Nanobody variants against a bacterial AAA family ATPase

The surface this nanobody covered was mostly helical, with a short stretch of strand and several loops, and it mixed hydrophobic patches with charged side chains. It belonged to an AAA family ATPase from the Terrabacteria group. Nothing here was measured in a lab: every structure and every effect on binding was predicted by computer.

Target sequence: MPLPEGRGNVELAERLPHVRWIGGGSGAGKTTVAARLAADHGLRLYSCDPMQSDHARRSNPVDHPLLHDFLAMDMDERWVNRPPSVMLKTFHGFQGEGFHLILEDLLALPEEPPILAEGYKLLPRLVSPLLSGPNQAVWLVPTPPFRRVAVEMRGSTWDIAGRTSNAERALVNLLARDELFTGEVVKQAAALALRVIEVDGTLSLEDLTMRVAERLGLT

Starting nanobody: QLQLQESGPGLVKPSETLSLTCTVSGGSISSREYYWGWIRQPPGKGLEWIGMIFGGIPPQYNPSLENRVTISVDTSKNQFSLKLSSVTAADTAVYYCARGPSGIGDFLPGFWDYRGQGTLVTVSS

Co-folded model of the target and the binder:
């Protein structure tokens, strides 16, 4: 369910000034950077990925049709049979489905310490109306070569590809889908004058973390 | 071969602390490829996640349990543990430790791709 327009967003922004947001593409180092910043600055970390099983339990087919359609697919239908553009348009997390569950979680947490939220589900178009200050959000996007290396180095990539009838096609499709998503993030951020950091591996993790801290007003 | 084994007392008195340990063999809890976590299933209800760890990051907790839960890690023994304080009868459940993959958008259907046998913990006077 996308967030309602209008006065609801103004009221939510007033309830969430203690939240800083790191969005972007998978494989850009968001979780590692967020964890270091949370430890260094005494922030509560909220990572979107681990919440997905709880959010699925709180979901239903009427309000979350993309999620429930995806759950019904076998592995080839998820990763092999459909073109990447269809994979993008039908994937709940890339389309903003379920973002209200993230908001429910954040509003249920204490305001102290302040929260650092991270995940690919934090889309620029959904986060922008919730911002109350200029140093509250940043998006990290990986270059395609950097994303490929990150994905190929993960054991879970091999677990997923190996469960399909065509591991090579599945990997190609996954990478293409994620590149399309990254393009959408960049497009949304540009249209909303939001900050993007492109991650290509030329910055050390320490340097990337410092740059994110600057964008989030933590320096 | 990956194995996860829960251990700890099966009976806990109300108001006391539930304490469980997960011992992992055949995989490293320090790897940043997987989340490692605690989930539970109360009688007649669905699975509820409790909290999880990811490669040296401070544990993340279900917001509904955060004020009562602590997860700790012993990397030298490849173990992680759960403490849930101030328990009531509502905390009676089968508790599992589990592993889930990170970061690629297939989280839901295969997130907890390995879990232990589970251990029943009963909260009773």
């Amino acid at each position: 369910m996308p967030l309602p327009e209008g006065r609801g967003n103004v009221e939510l922004a007033e309830r969430l000034p203690h939240v800083r947001w790191i969005g972007g593409g998978s494989g850009a180092g968001k979780t590692t950077v967020a964890a270091r910043l949370a430890a260094d600055h005494g922030l509560r970390l909220y990572s979107c990925d681990p919440m997905q099983s709880d959010h699925a339990r709180r979901s239903n087919p009427v309000d979350h049709p993309l999620l429930h359609d995806f759950l019904a697919m076998d592995m080839d239908e998820r990763w092999v049979n459909r073109p990447p553009s269809v994979m993008l348009k039908t994937f709940h997390g890339f389309q903003g489905e379920g973002f209200h569950l993230i908001l429910e979680d954040l509003l249920a947490l204490p305001e102290e310490p302040p929260i650092l939220a991270e995940g690919y589900k934090l889309l620029p178009r959904l986060v922008s109306p919730l911002l109350s200050g200029p140093n509250q959000a940043v998006w990290l996007v990986p270059t395609p070569p950097f994303r490929r290396v990150a994905v190929e180095m993960r054991g879970s990539t091999w677990d997923i590809a190996g469960r399909t009838s065509n591991a090579e096609r599945a990997l190609v499709n996954l990478l293409a889908r994620d590149e399309l998503f990254t393009g959408e993030v960049v497009k949304q951020a540009a249209a909303l004058a939001l900050r993007v950091i492109e991650v290509d591996g030329t910055l050390s993790l320490e340097d990337l973390t410092m740059r994110v801290a600057e964008r989030l007003g933590l320096t | 071969q990956l194995q996860l084994q829960e251990s700890g007392p099966g009976l806990v008195k109300p108001s006391e602390t539930l304490s469980l340990t997960c011992t992992v063999s055949g995989g490293s809890i320090s790897s940043r490829e997987y989340y490692w976590g605690w989930i539970r299933q109360p009688p007649g209800k669905g699975l509820e996640w409790i909290g999880m760890i990811f490669g040296g990051i401070p544990p993340q907790y279900n917001p509904s349990l955060e004020n009562r839960v602590t997860i700790s890690v012993d990397t030298s023994k490849n173990q992680f543990s759960l403490k849930l304080s101030s328990v009531t009868a509502a905390d009676t459940a089968v508790y599992y430790c589990a592993r889930g993959p990170s970061g690629i958008g297939d989280f839901l259907p295969g997130f907890w791709d390995y879990r232990g046998q589970g251990t029943l913990v009963t909260v009773s006077s």

Numbering is sequential along each chain and follows no antibody scheme. Target residues are labelled as such, and all others belong to the nanobody. Each trial was built on the best design so far, the incumbent, and compared with it.

Trial 1 made G105N in CDR3, where the glycine only grazed target Y120. Predicted binding was weaker, and the start remained the incumbent. The variant could not be placed reliably on the target, so its contacts offered no explanation. The loop may have needed glycine's small size or backbone freedom.

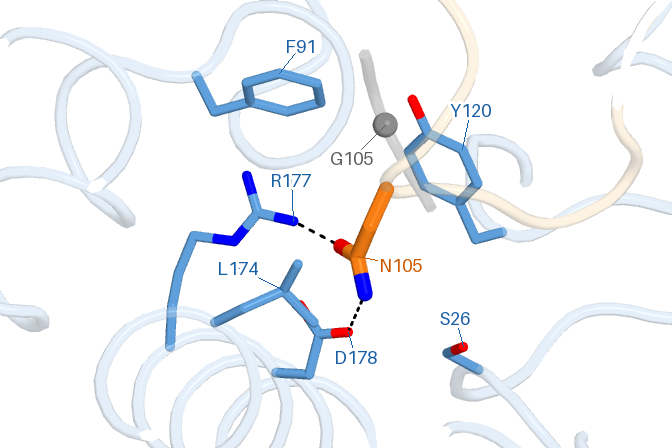
G105N with target S26, F91, Y120, L174, R177 and D178, showing the old side chain in gray, the new one in orange and the target residues in blue. The close-ups each come from a single predicted structure, whose polar contacts are dashed; the text follows the consensus of the predictions, so the two can differ.

Trial 2 made P58A in CDR2, replacing a proline with no consistent target contact. The mutation was predicted to be strongly beneficial and was carried forward. A58 rested against target A35 and L45, while I57 reached target A39 and Q60 reached target Y46, although E33 lost its contacts with target R154 and G155. Proline restricts the backbone, so removing it probably let CDR2 settle onto this hydrophobic patch.

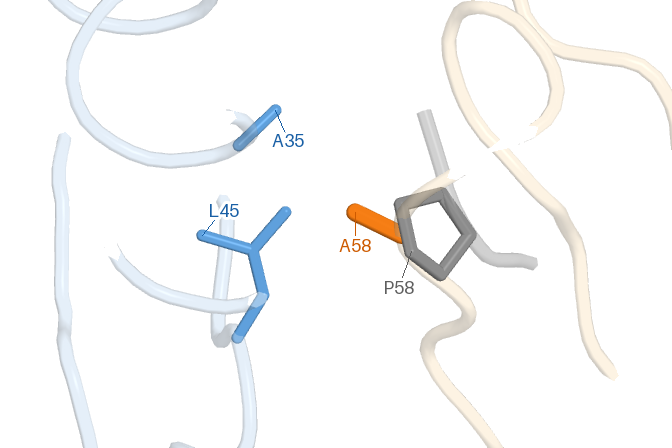
P58A beside target A35 and L45.

Trial 3 combined Y35F in CDR1 with S102R and G105K in CDR3. Y35 had hydrogen-bonded to target S47 and leaned on target P50, S102 had hydrogen-bonded to target R154, and the G105 backbone had bonded to target Y120. The set was predicted to be very harmful and was dropped. No dependable pose emerged. Losing the tyrosine hydroxyl, crowding the glycine site and adding positive charge near target arginines were all plausible causes, but this trial could not separate them.

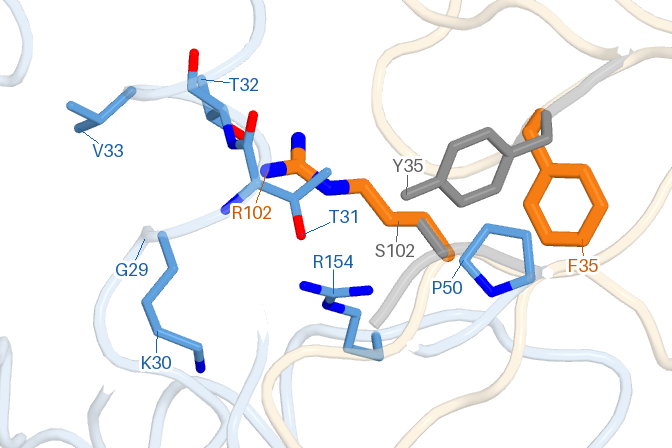
Y35F and S102R, with the variant overlaid on the earlier design's pose, near target T31, T32, P50 and R154.

Trial 4 tested L108W in CDR3, where the leucine lay against target W158. The change was predicted to be neutral, so the incumbent stayed. The tryptophan met target Q52, A56 and L71 instead, and framework P63 lost touch with target A108. The larger side chain apparently exchanged contacts for others of similar worth.

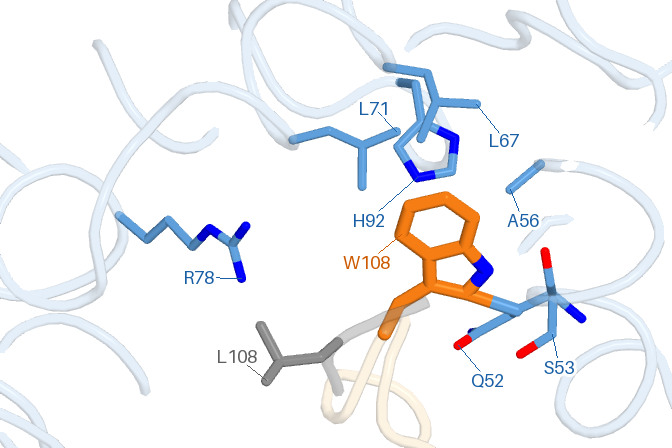
L108W among target Q52, A56, L67, L71 and R78.

Trial 5 took the same leucine, still next to target W158, in the opposite direction with L108G. Predicted binding was about the same, and leucine was retained. The glycine merely brushed target F70, L71 and R78. Elsewhere D106 gained contact with target F91, while P63 and E66 lost some packing. With both size extremes tolerated, this side chain seemed to contribute little.

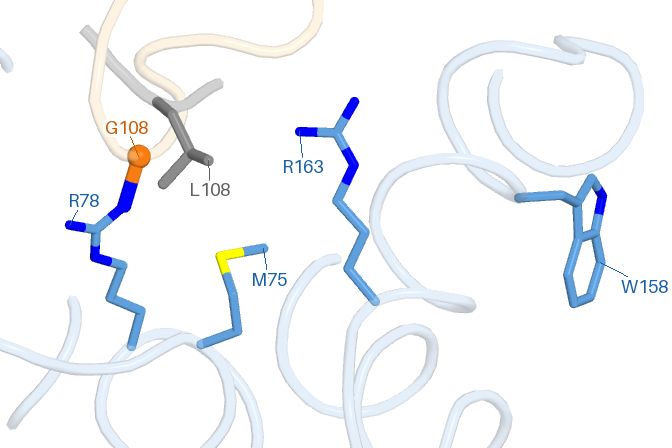
L108G with target M75, R78, W158 and R163.

Trial 6 brought together E33D in CDR1, P59S in CDR2 and D106E in CDR3. E33 had no steady partner, and P59 lightly touched target L45. D106 lay against target W79 and I160 and formed salt bridges with target R147 and R177, close to the like charge of target D178. Predicted binding was stronger, and all three mutations entered the incumbent.

The pose shifted, and D33 formed a salt bridge with target R154, while S59 stayed marginal. E106 kept the arginine bridges, hydrogen-bonded to target S26 and met target F91 and Y120, though it sat near the acidic target residues D49 and D178. Better placement of the acids may have helped, but no single mutation could be credited.

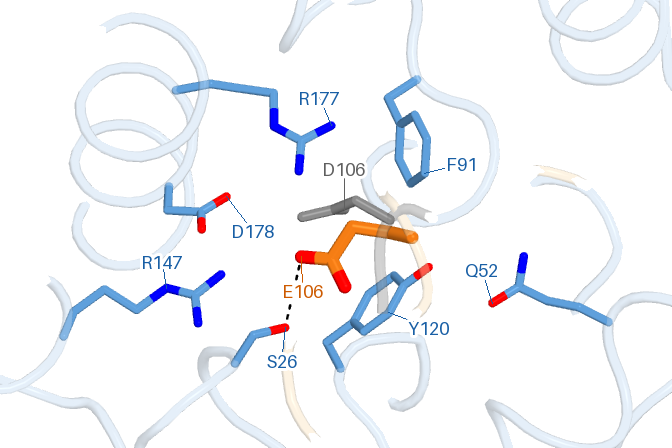
D106E surrounded by target S26, F91, Y120, R147, R177 and D178.

Trial 7 made Y35N. In the new incumbent, this tyrosine hydrogen-bonded to target T31 and E118 and nestled against target T31, S47 and P50. The mutation was predicted to be deleterious and was not kept. N35 held no consistent contact, and added packing by F54 and I57 came with losses at Q60, N62 and I104. Asparagine can form hydrogen bonds, but it was probably too short to reach the tyrosine's partners.

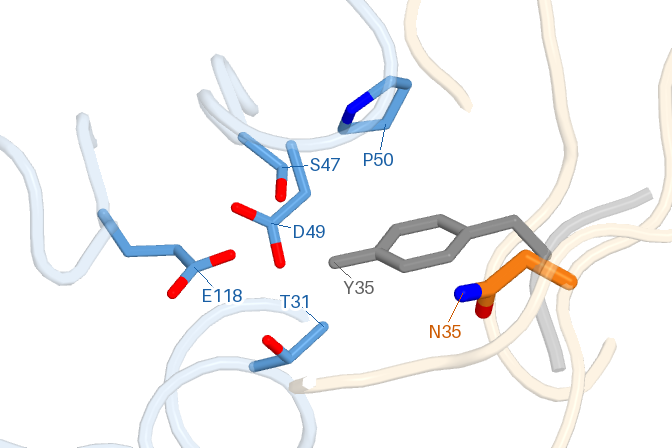
Y35N with target T31, S47, D49, P50 and E118.

Trial 8 replaced that tyrosine, with the same bonds and packing, through Y35L. Predicted binding came out weaker, leaving Y35 in place. Leucine preserved only the contact with target P50, and new interactions of Y34 and R99 with target D159 evidently did not compensate. Together with trial 7, this suggested that the site favored a long aromatic side chain with a polar tip.

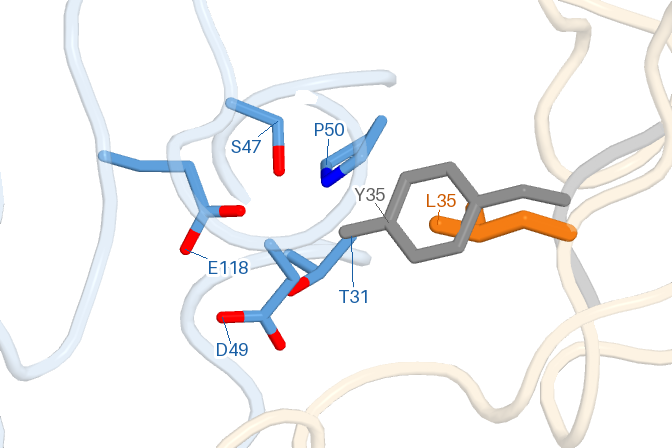
L35 in the Y35L variant, with target T31, S47, D49, P50 and E118.

Trial 9 tested F107H in CDR3. The phenylalanine touched target W79, I160 and L174, and its backbone hydrogen-bonded to target W79. The swap was predicted to be harmless but offered no gain, so it was left out. H107 only skimmed target F70, while D33 added a backbone bond to target R154 and I57 reached target R36. Other contacts were lost, and the pattern did not clearly explain why giving up hydrophobic packing cost so little.

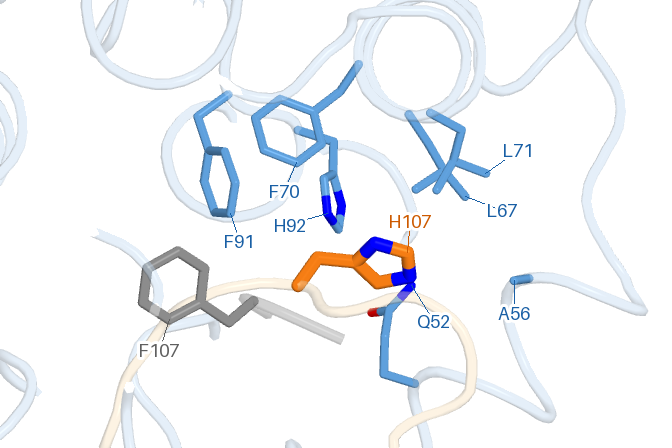
F107H, with the old binder overlaid on the new pose, near target Q52, L67, F70, F91 and H92.

Trial 10 made F111W, at a CDR3 residue resting on target D49 and P50. Predicted binding was essentially unchanged, and the incumbent stood. In a shifted pose, W111 made only glancing contact with target S53. D33 and Y35 gained contacts as N62 and I104 lost some, so the interface seemed to accommodate the larger ring without profiting from it.

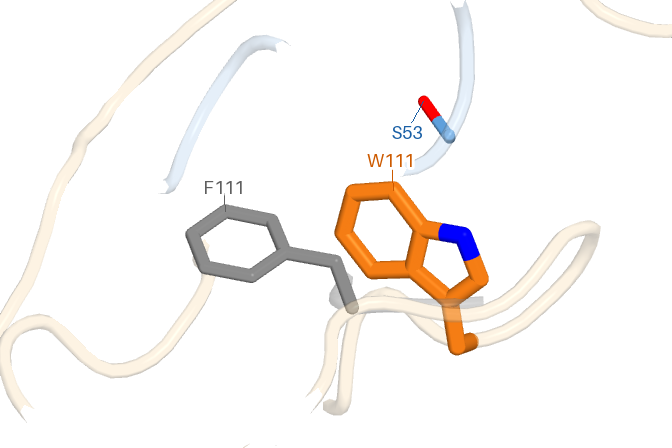
F111W and target S53, with the old binder overlaid on the new pose.

Trial 11 made E106W. The glutamate had formed salt bridges with target R147 and R177, bonded to target S26 and touched target F91 and Y120, with target D49 and D178 nearby. This was predicted to be helpful, and the variant became the incumbent.

W106 lay in a hydrophobic patch formed by target W79, I160, A161, A170 and L174. The arginines found new partners, with the I104 backbone bonding to target R147 and the G105 backbone to target R177. Burying a large ring and removing an acid from among other acids likely outweighed the lost salt bridges, especially with the backbone taking over some of the polar work.

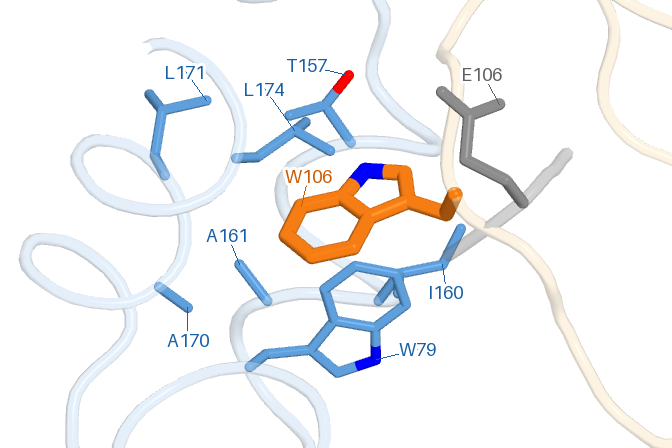
E106W among target W79, I160, A161, A170 and L174.

Trial 12 tested G105Y, at the glycine whose backbone now bonded to target R177. The mutation was predicted to be harmful, and glycine stayed. Tyrosine kept that bond and added packing against target S26 and Y120, but the neighboring I104 lost its backbone bond to target R147. As with asparagine in trial 1, a side chain here may have disturbed the shape of the loop.

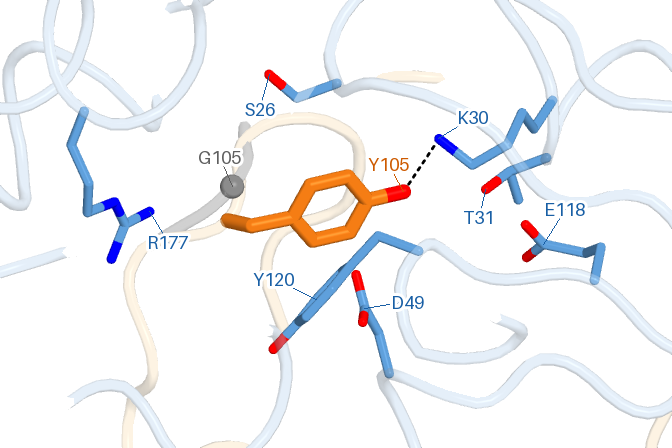
G105Y with target S26, K30, D49, Y120 and R177.

Trial 13 made S102V, where the serine's backbone hydrogen-bonded to target R154. The predicted effect was neutral, and serine was retained. Valine touched target T31 instead, and Y35 gained packing against target S47. Modest nonpolar contact apparently made up for the hydrogen bond.

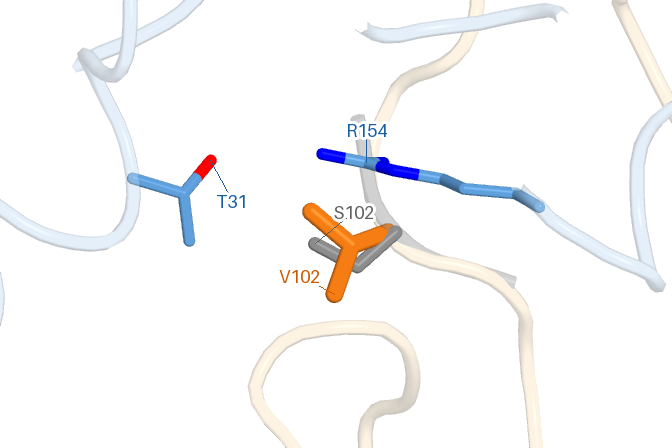
S102V beside target T31 and R154.

Trial 14 tested Y34S in CDR1, where the tyrosine leaned on target S156. Predicted binding was much weaker, and the mutation was discarded. S34 had no stable partner. Although A58 regained target L45, both D33 and S102 lost their links to target R154, and I104 lost its bond to target R147. These wider losses suggested that the ring helped position CDR1 and CDR3, mattering more than its direct contact implied.

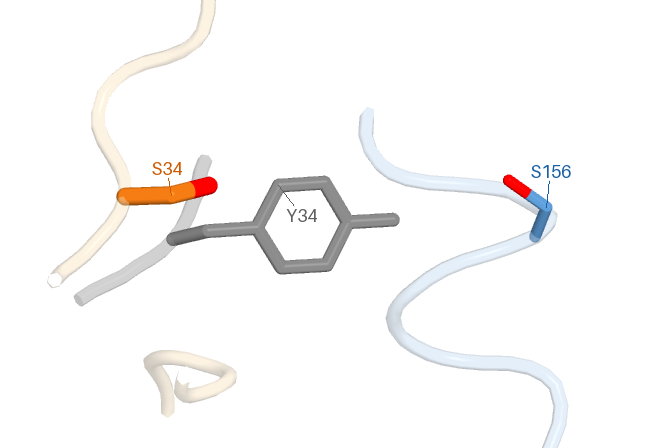
Y34S next to target S156.

The best design overall was the incumbent from trial 11. It differed from the start by E33D, P58A, P59S and D106W, and its predicted binding was much stronger, with a confidently modelled interface.

Final nanobody: QLQLQESGPGLVKPSETLSLTCTVSGGSISSRDYYWGWIRQPPGKGLEWIGMIFGGIASQYNPSLENRVTISVDTSKNQFSLKLSSVTAADTAVYYCARGPSGIGWFLPGFWDYRGQGTLVTVSS

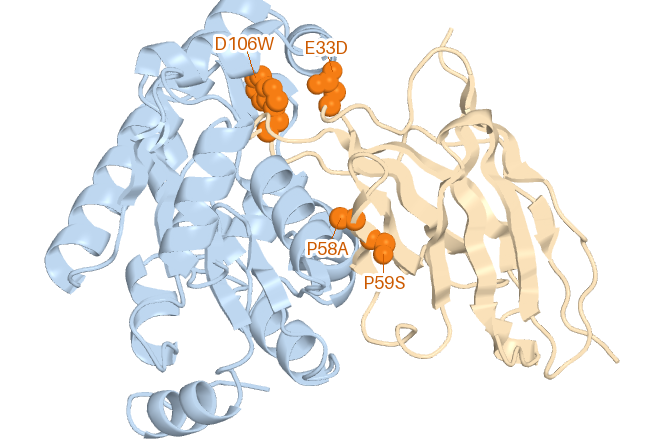
The whole final complex, with the target in pale blue, the nanobody in pale orange and the side chains that differ from the start as orange spheres.

For this target, the predictions favored a large hydrophobic side chain at nanobody position 106, facing the patch around target W79, I160 and L174. Beside it they favored glycine at 105, with the CDR3 backbone engaging target R147 and R177. In CDR1 they favored tyrosine at 34, probably as a support, and at 35, against target T31 and P50. An aspartate at 33 paired with target R154, though its benefit was never isolated. In CDR2 they strongly preferred alanine to proline at 58, alongside the hydrophobic F54 and I57 around target A35. The framework also took part, including a salt bridge from E66 to target R44, but was not varied.

Positions 102, 107, 108 and 111 tolerated the single substitutions tried, with no predicted gain. The changes the predictions argued against were adding a side chain at 105, shrinking the tyrosine at 34 or 35, and putting proline back at 58.